# Substitutions in a nanobody against a Streptomyces LexA-domain protein

The target is a LexA repressor DNA-binding domain-containing protein from Streptomyces.

Target sequence: MEVLAEPGGRAVDVVKEAVVAAAVTGSPVPRQSGQLARAVLAPEYQRVISVLETEAAAGRDKVRARELAAALGLEAVPAKIEGVRSRAKRLAERGWIARHQSGEFSILTV

Starting nanobody (numbered sequentially, like the target): QVQLVESGGALVQPGGSLRLSCAASGFTFSTSIFRWYRQAPGKEREWVAGIQSDGTKTSYEDSVEGRFTISRDDARNTVYLQMNSLKPEDTAVYYCAALVWIGGTLIRNYWGQGTQVTVSS

All structures and binding effects described here are computed predictions, and none has been measured.

1. Changing the binder's Gln52 to Tyr likely leaves complex formation about the same. In CDR2, the glutamine hydrogen-bonds to target Thr54 and rests against Ala57. Tyrosine hydrogen-bonds to target Glu53 instead and lies against both Glu53 and Thr54, while binder Ile33 also reaches Glu53. One set of contacts apparently substitutes for the other, and the starting design remains the current lead.

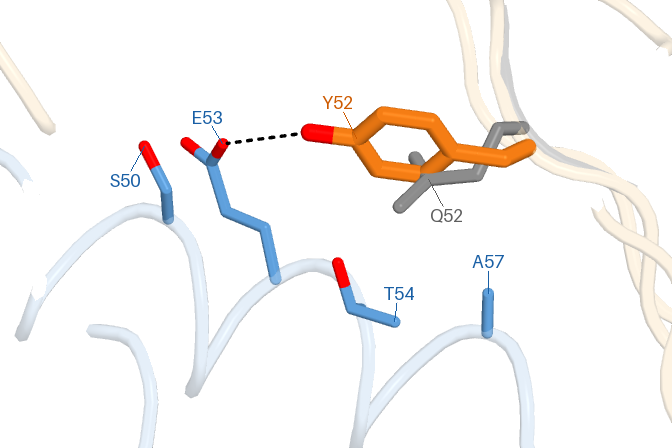
Gln52 to Tyr near target Glu53, Thr54 and Ala57, with the old side chain gray, the new one orange and target residues blue. Dashes in these pictures mark polar contacts in a single prediction; a bond that most other predictions lack is treated as absent in the text.

2. Ile107 to Ala, in the binder's CDR3, seems to diminish predicted affinity sharply. The isoleucine sits against the target's own Ile107 and Thr109, while its backbone hydrogen-bonds to that of target Leu108 and Val110. The mutant cannot be placed reliably on the target. A methyl group may be too small to support this backbone pairing.

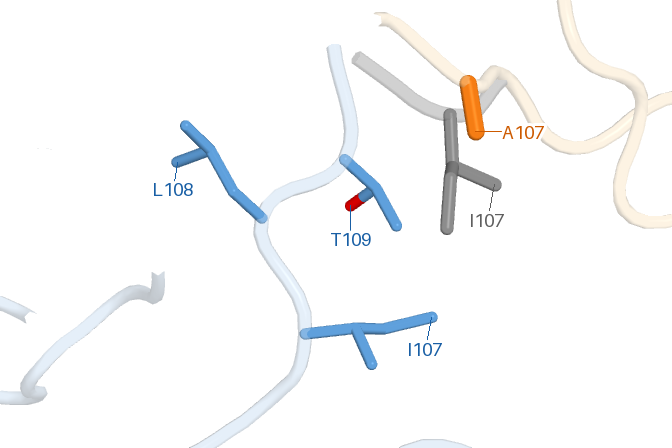
Binder Ile107 to Ala, overlaid on the earlier design's pose, beside target Ile107, Leu108 and Thr109.

3. If the binder's Thr31 is changed to Leu, the complex is predicted to form about as readily. Neither residue makes a lasting contact with the target from this CDR1 position, so the extra hydrophobic surface presumably has nothing to bury itself against. The current lead keeps threonine.

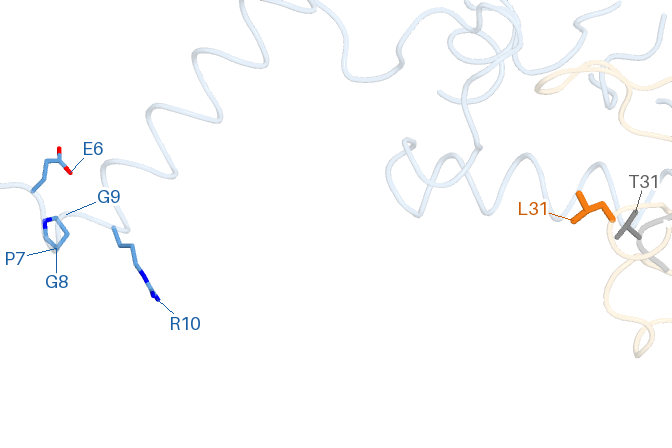
Thr31 to Leu, with the target segment from Glu6 to Arg10.

4. Arg108 to Tyr in CDR3 likely disfavors complex formation strongly. The arginine lies against target Val110, a reminder that its long aliphatic stem can serve as a packing surface. With tyrosine, no dependable binding arrangement emerges. A rigid ring may be a poor replacement for that flexible, charged side chain.

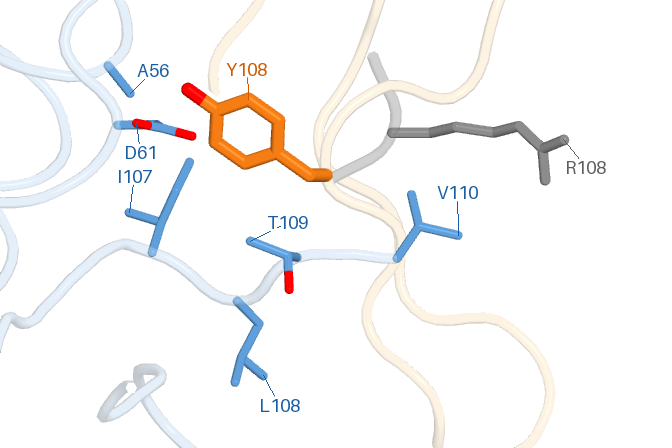
Arg108 to Tyr, with target Ala56, Asp61 and Ile107 through Val110.

5. Binder Ile107 to Val seems to enhance predicted affinity. Valine preserves the contacts with target Ile107 and Thr109 and the backbone pairing with Leu108 and Val110. Elsewhere, binder Trp47 gains packing against target Ala57, binder Leu106 reaches target Val110, and binder Gln52 shifts its packing from target Ala57 to Thr54. Unlike alanine, valine retains the beta branch that favors an extended backbone, and being a little smaller than isoleucine may let the interface settle. This mutant becomes the current lead.

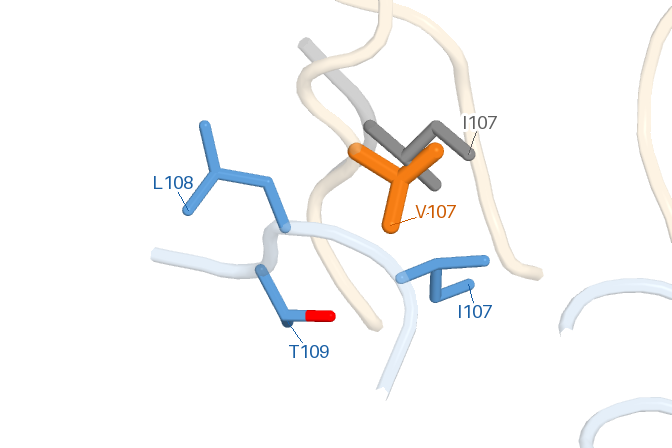
Binder Ile107 to Val beside target Ile107, Leu108 and Thr109.

6. If the binder's Arg108 is changed to Ile, the complex is expected to form far less readily. Arginine contacts target Val110, and isoleucine might look like a natural partner for a valine, yet the mutant has no well-defined position on the target. Since tyrosine also fares badly, hydrophobicity alone appears insufficient, and arginine's length or charge may matter.

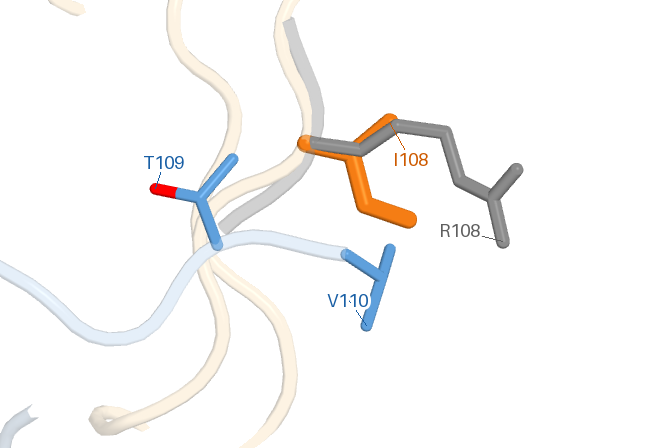
Arg108 to Ile, overlaid on the earlier design's pose, beside target Thr109 and Val110.

7. Gln52 to Ser in CDR2 likely disfavors complex formation. In the current lead, glutamine both hydrogen-bonds to and leans on target Thr54, whereas serine holds no steady contact. Serine can form hydrogen bonds, but is probably too short to make one here. The tolerance for tyrosine likewise suggests that what counts is reaching the target helix.

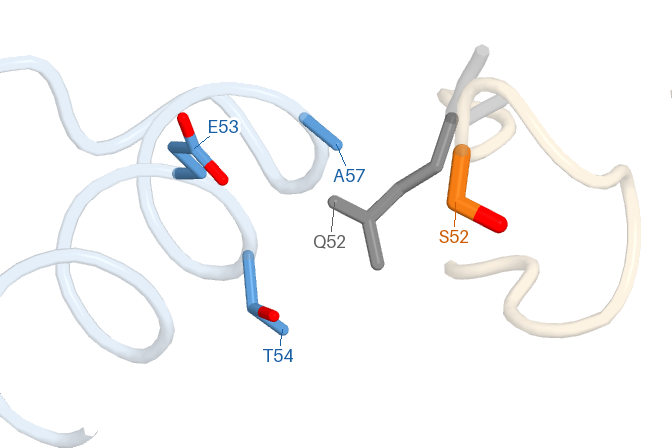
Gln52 to Ser, with target Glu53, Thr54 and Ala57.

8. Asn109 to Gln in CDR3 seems to diminish modelled affinity greatly. The asparagine only grazes target Thr109, yet moving its amide outward by one methylene leaves the binding mode uncertain. So light a contact does not explain the loss, though an effect on the loop's own shape is possible.

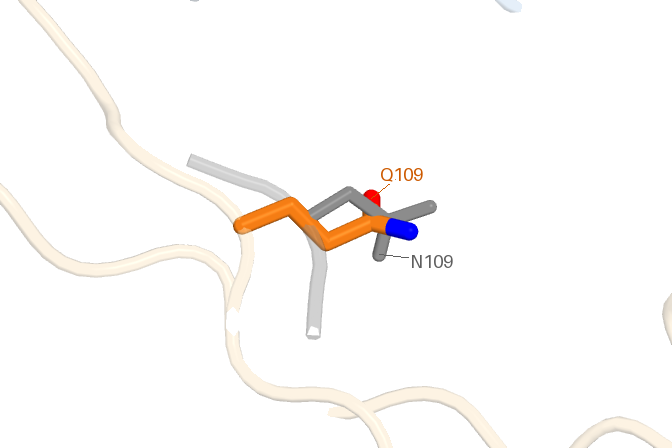
Asn109 to Gln in the binder, with no target residue near enough to draw.

9. If the binder's Ile102 is changed to Glu, the complex is predicted to form much less readily. This CDR3 isoleucine makes only glancing contact with target Val110, and the glutamate mutant finds no convincing placement. The contacts say little about why. A carboxylate may be costly to desolvate here, or the loop may need a hydrophobic residue for its own packing.

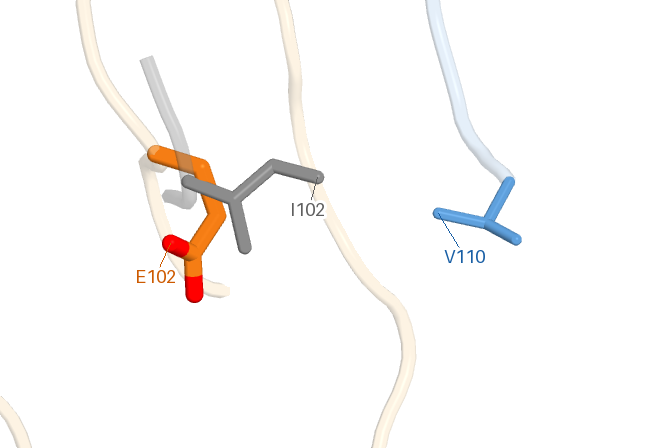
Ile102 to Glu, with target Val110.

10. Gly104 to Pro in CDR3 likely favors complex formation. Glycine makes a backbone hydrogen bond with target Gly34, while proline lays its ring against Gly34 and Gln35. That hydrogen bond goes, as does the one from binder Thr105 to the backbone of target Trp96. The new packing, perhaps helped by a stiffer loop with less freedom to lose on binding, appears to outweigh these losses. Pro104 joins Val107 in the current lead.

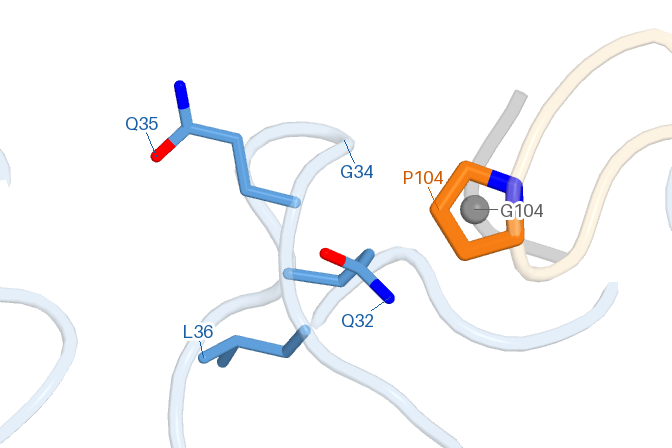
Gly104 to Pro beside target Gln32, Gly34, Gln35 and Leu36.

11. Ile33 to Leu in CDR1 seems to diminish computed affinity severely. Isoleucine fits against Glu53 and Ala57, a turn apart on the target helix, but leucine merely brushes them. The two side chains are isomers, so the difference is probably one of shape: moving the branch away from the backbone appears to loosen the fit.

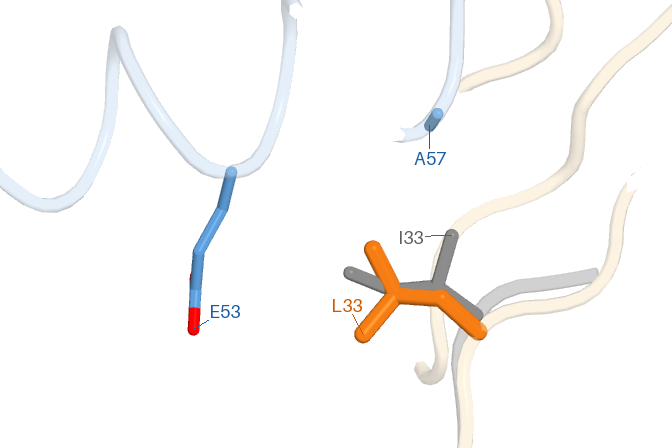
Ile33 to Leu, with target Glu53 and Ala57.

12. If the binder's Trp101 is changed to Asp, the complex is expected to form far less readily. The CDR3 tryptophan rests on target Glu53, and with aspartate the binder can no longer be positioned with confidence. The substitution removes a broad aromatic surface and would put a negative charge near that glutamate, either of which could be responsible.

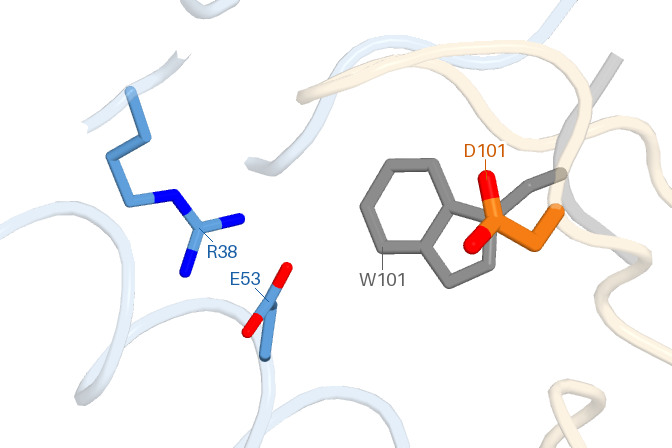
Trp101 to Asp, with target Arg38 and Glu53.

13. Binder Trp101 to Phe likely favors complex formation. Where tryptophan packs against target Glu53, phenylalanine only skims Arg38 and Glu53, and binder Gln52 loses its packing on target Thr54. These lighter contacts do not account for the gain, although a smaller ring may be easier to accommodate. Phe101 is carried into the current lead with Pro104 and Val107.

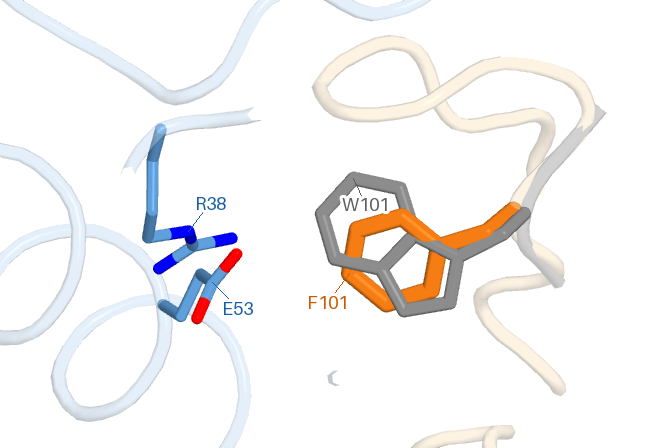
Trp101 to Phe, with target Arg38 and Glu53.

14. Binder Phe101 to Lys seems to diminish predicted affinity sharply. The neutral ring sits lightly by target Arg38 and Glu53, whereas lysine brings a positive charge close to Arg38. Binder Pro104 also loses its contact with target Leu36, and binder Thr105 its hydrogen bond to target Gln32, as though repulsion displaces the loop. Taken with aspartate, this suggests that a site flanked by opposite charges is better served by a neutral aromatic residue.

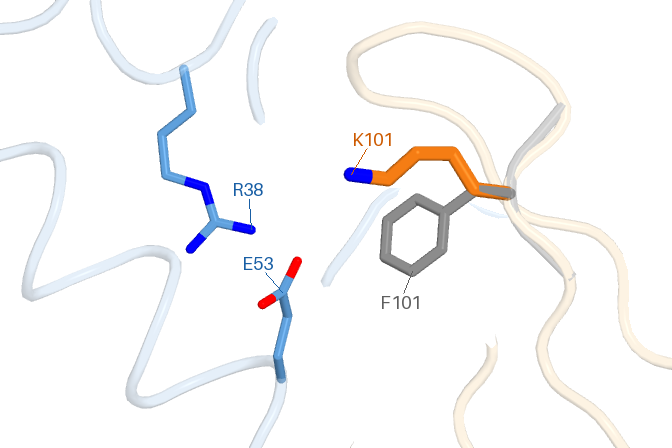
Phe101 to Lys, with target Arg38 and Glu53.

15. If the binder's Ile33 is changed to Leu, now alongside Phe101, the complex is predicted to form less readily. Isoleucine contacts target Ala57 in this background, while leucine contacts Glu53 instead. Binder Leu99 gains a contact with target Ala56, apparently without making up the difference. In both backgrounds leucine gives up firm packing on Ala57, which may be the contact that matters.

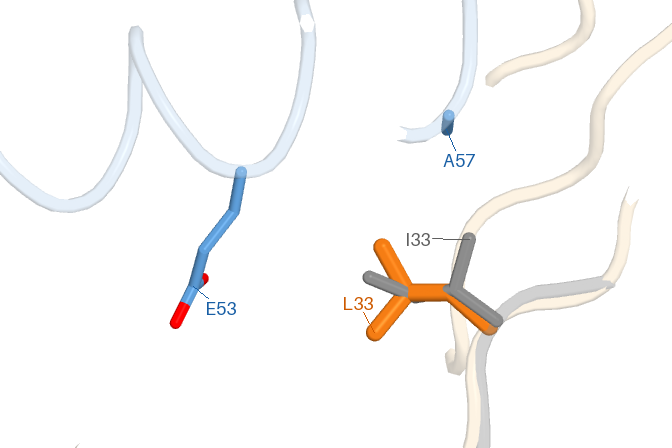
Ile33 to Leu beside target Glu53 and Ala57.

16. Gly50 to Pro in CDR2 likely disfavors complex formation strongly. Glycine is just within reach of target Ala57, and the proline mutant yields no trustworthy complex. This position normally lies in a beta strand of the nanobody, where proline would remove a backbone hydrogen-bond donor and could distort the sheet. Its ring might also crowd the target helix.

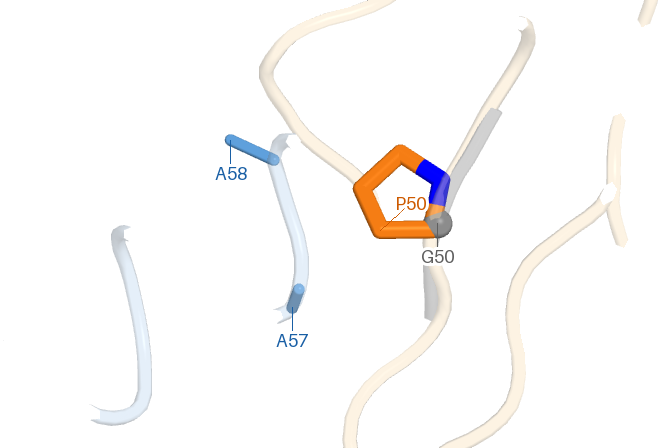
Gly50 to Pro, overlaid on the earlier design's pose, beside target Ala57 and Ala58.

17. Binder Val107 to Gln seems to diminish modelled affinity. Glutamine retains the backbone pairing with target Leu108 and Val110 and adds a hydrogen bond to Glu53, but gives up valine's packing against target Ile107 and Thr109. The hydrogen bond from binder Thr105 to target Gln32 also disappears. The new polar contact appears to be worth less than what it replaces, so valine stays.

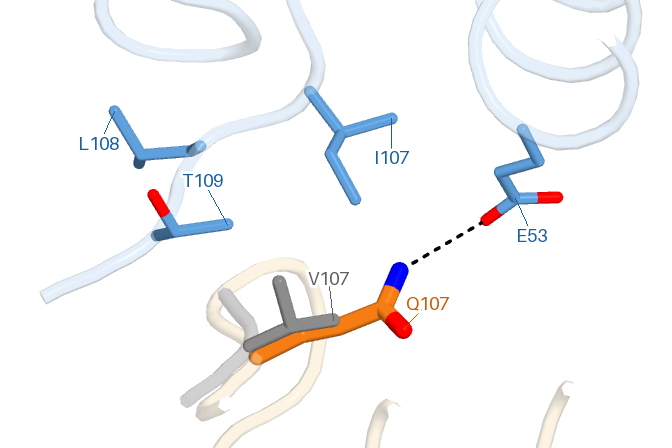
Binder Val107 to Gln, with target Glu53, Ile107, Leu108 and Thr109.

18. If the binder's Thr31 is changed to Ser, the complex is expected to form about as readily. Like threonine and leucine, serine has no persistent contact with the target, which fits a position outside the working interface. The current lead is unchanged.

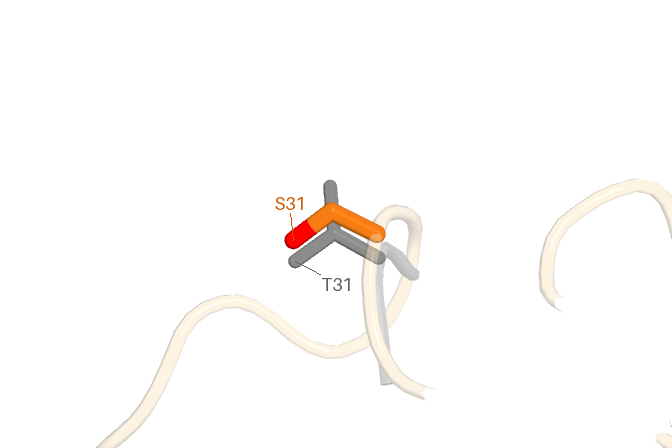
Thr31 to Ser in the binder, with no target residue near enough to draw.

The best design overall combines Trp101 to Phe, Gly104 to Pro and Ile107 to Val, all in CDR3. It is predicted to bind far better than the starting nanobody, and its interface is modelled with confidence.

Final sequence: QVQLVESGGALVQPGGSLRLSCAASGFTFSTSIFRWYRQAPGKEREWVAGIQSDGTKTSYEDSVEGRFTISRDDARNTVYLQMNSLKPEDTAVYYCAALVFIGPTLVRNYWGQGTQVTVSS

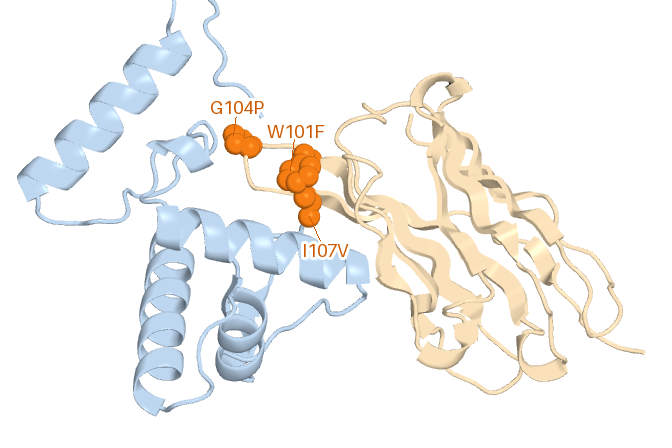
The whole final complex, with the target pale blue, the binder pale orange and the side chains that differ from the start as orange spheres.

The predictions favor a binder whose CDR3 runs along the end of the target chain. Binder position 107 pairs its backbone with target Leu108 and Val110, and does best with a compact, beta-branched hydrophobic side chain, valine, against target Ile107 and Thr109. On either side, binder Leu106 covers target Leu108 through Val110, and binder Arg108 lies against Val110. Earlier in the loop, proline is favored at binder position 104, against target Gly34 through Leu36, while binder Thr105 hydrogen-bonds to target Gln32 and rests on Trp96. At binder position 101, near target Arg38 and Glu53, the preference is for a neutral ring of modest size.

The other main anchor is the target helix around Ala57. The favored design surrounds that alanine with binder Ile33, Arg35, framework Trp47 and Gln52, with binder Ser59 against target Ala58. Arg35 also hydrogen-bonds to the backbone of target Ala56 and forms a salt bridge with Asp61, and Trp47 hydrogen-bonds to the backbone of target Ala57, although neither binder residue is tested by substitution. Binder position 52 appears to need a hydrogen-bonding side chain long enough to reach the helix, while position 31 tolerates both replacements tried.

In the binder, the predictions argue against charge at 101 or glutamate at 102, alanine or glutamine at 107, leucine at 33, serine at 52, and tyrosine or isoleucine in place of Arg108. They also favor keeping Gly50, Ile102 and Asn109, where contact with the target is slight but each substitution tried carries a large predicted cost.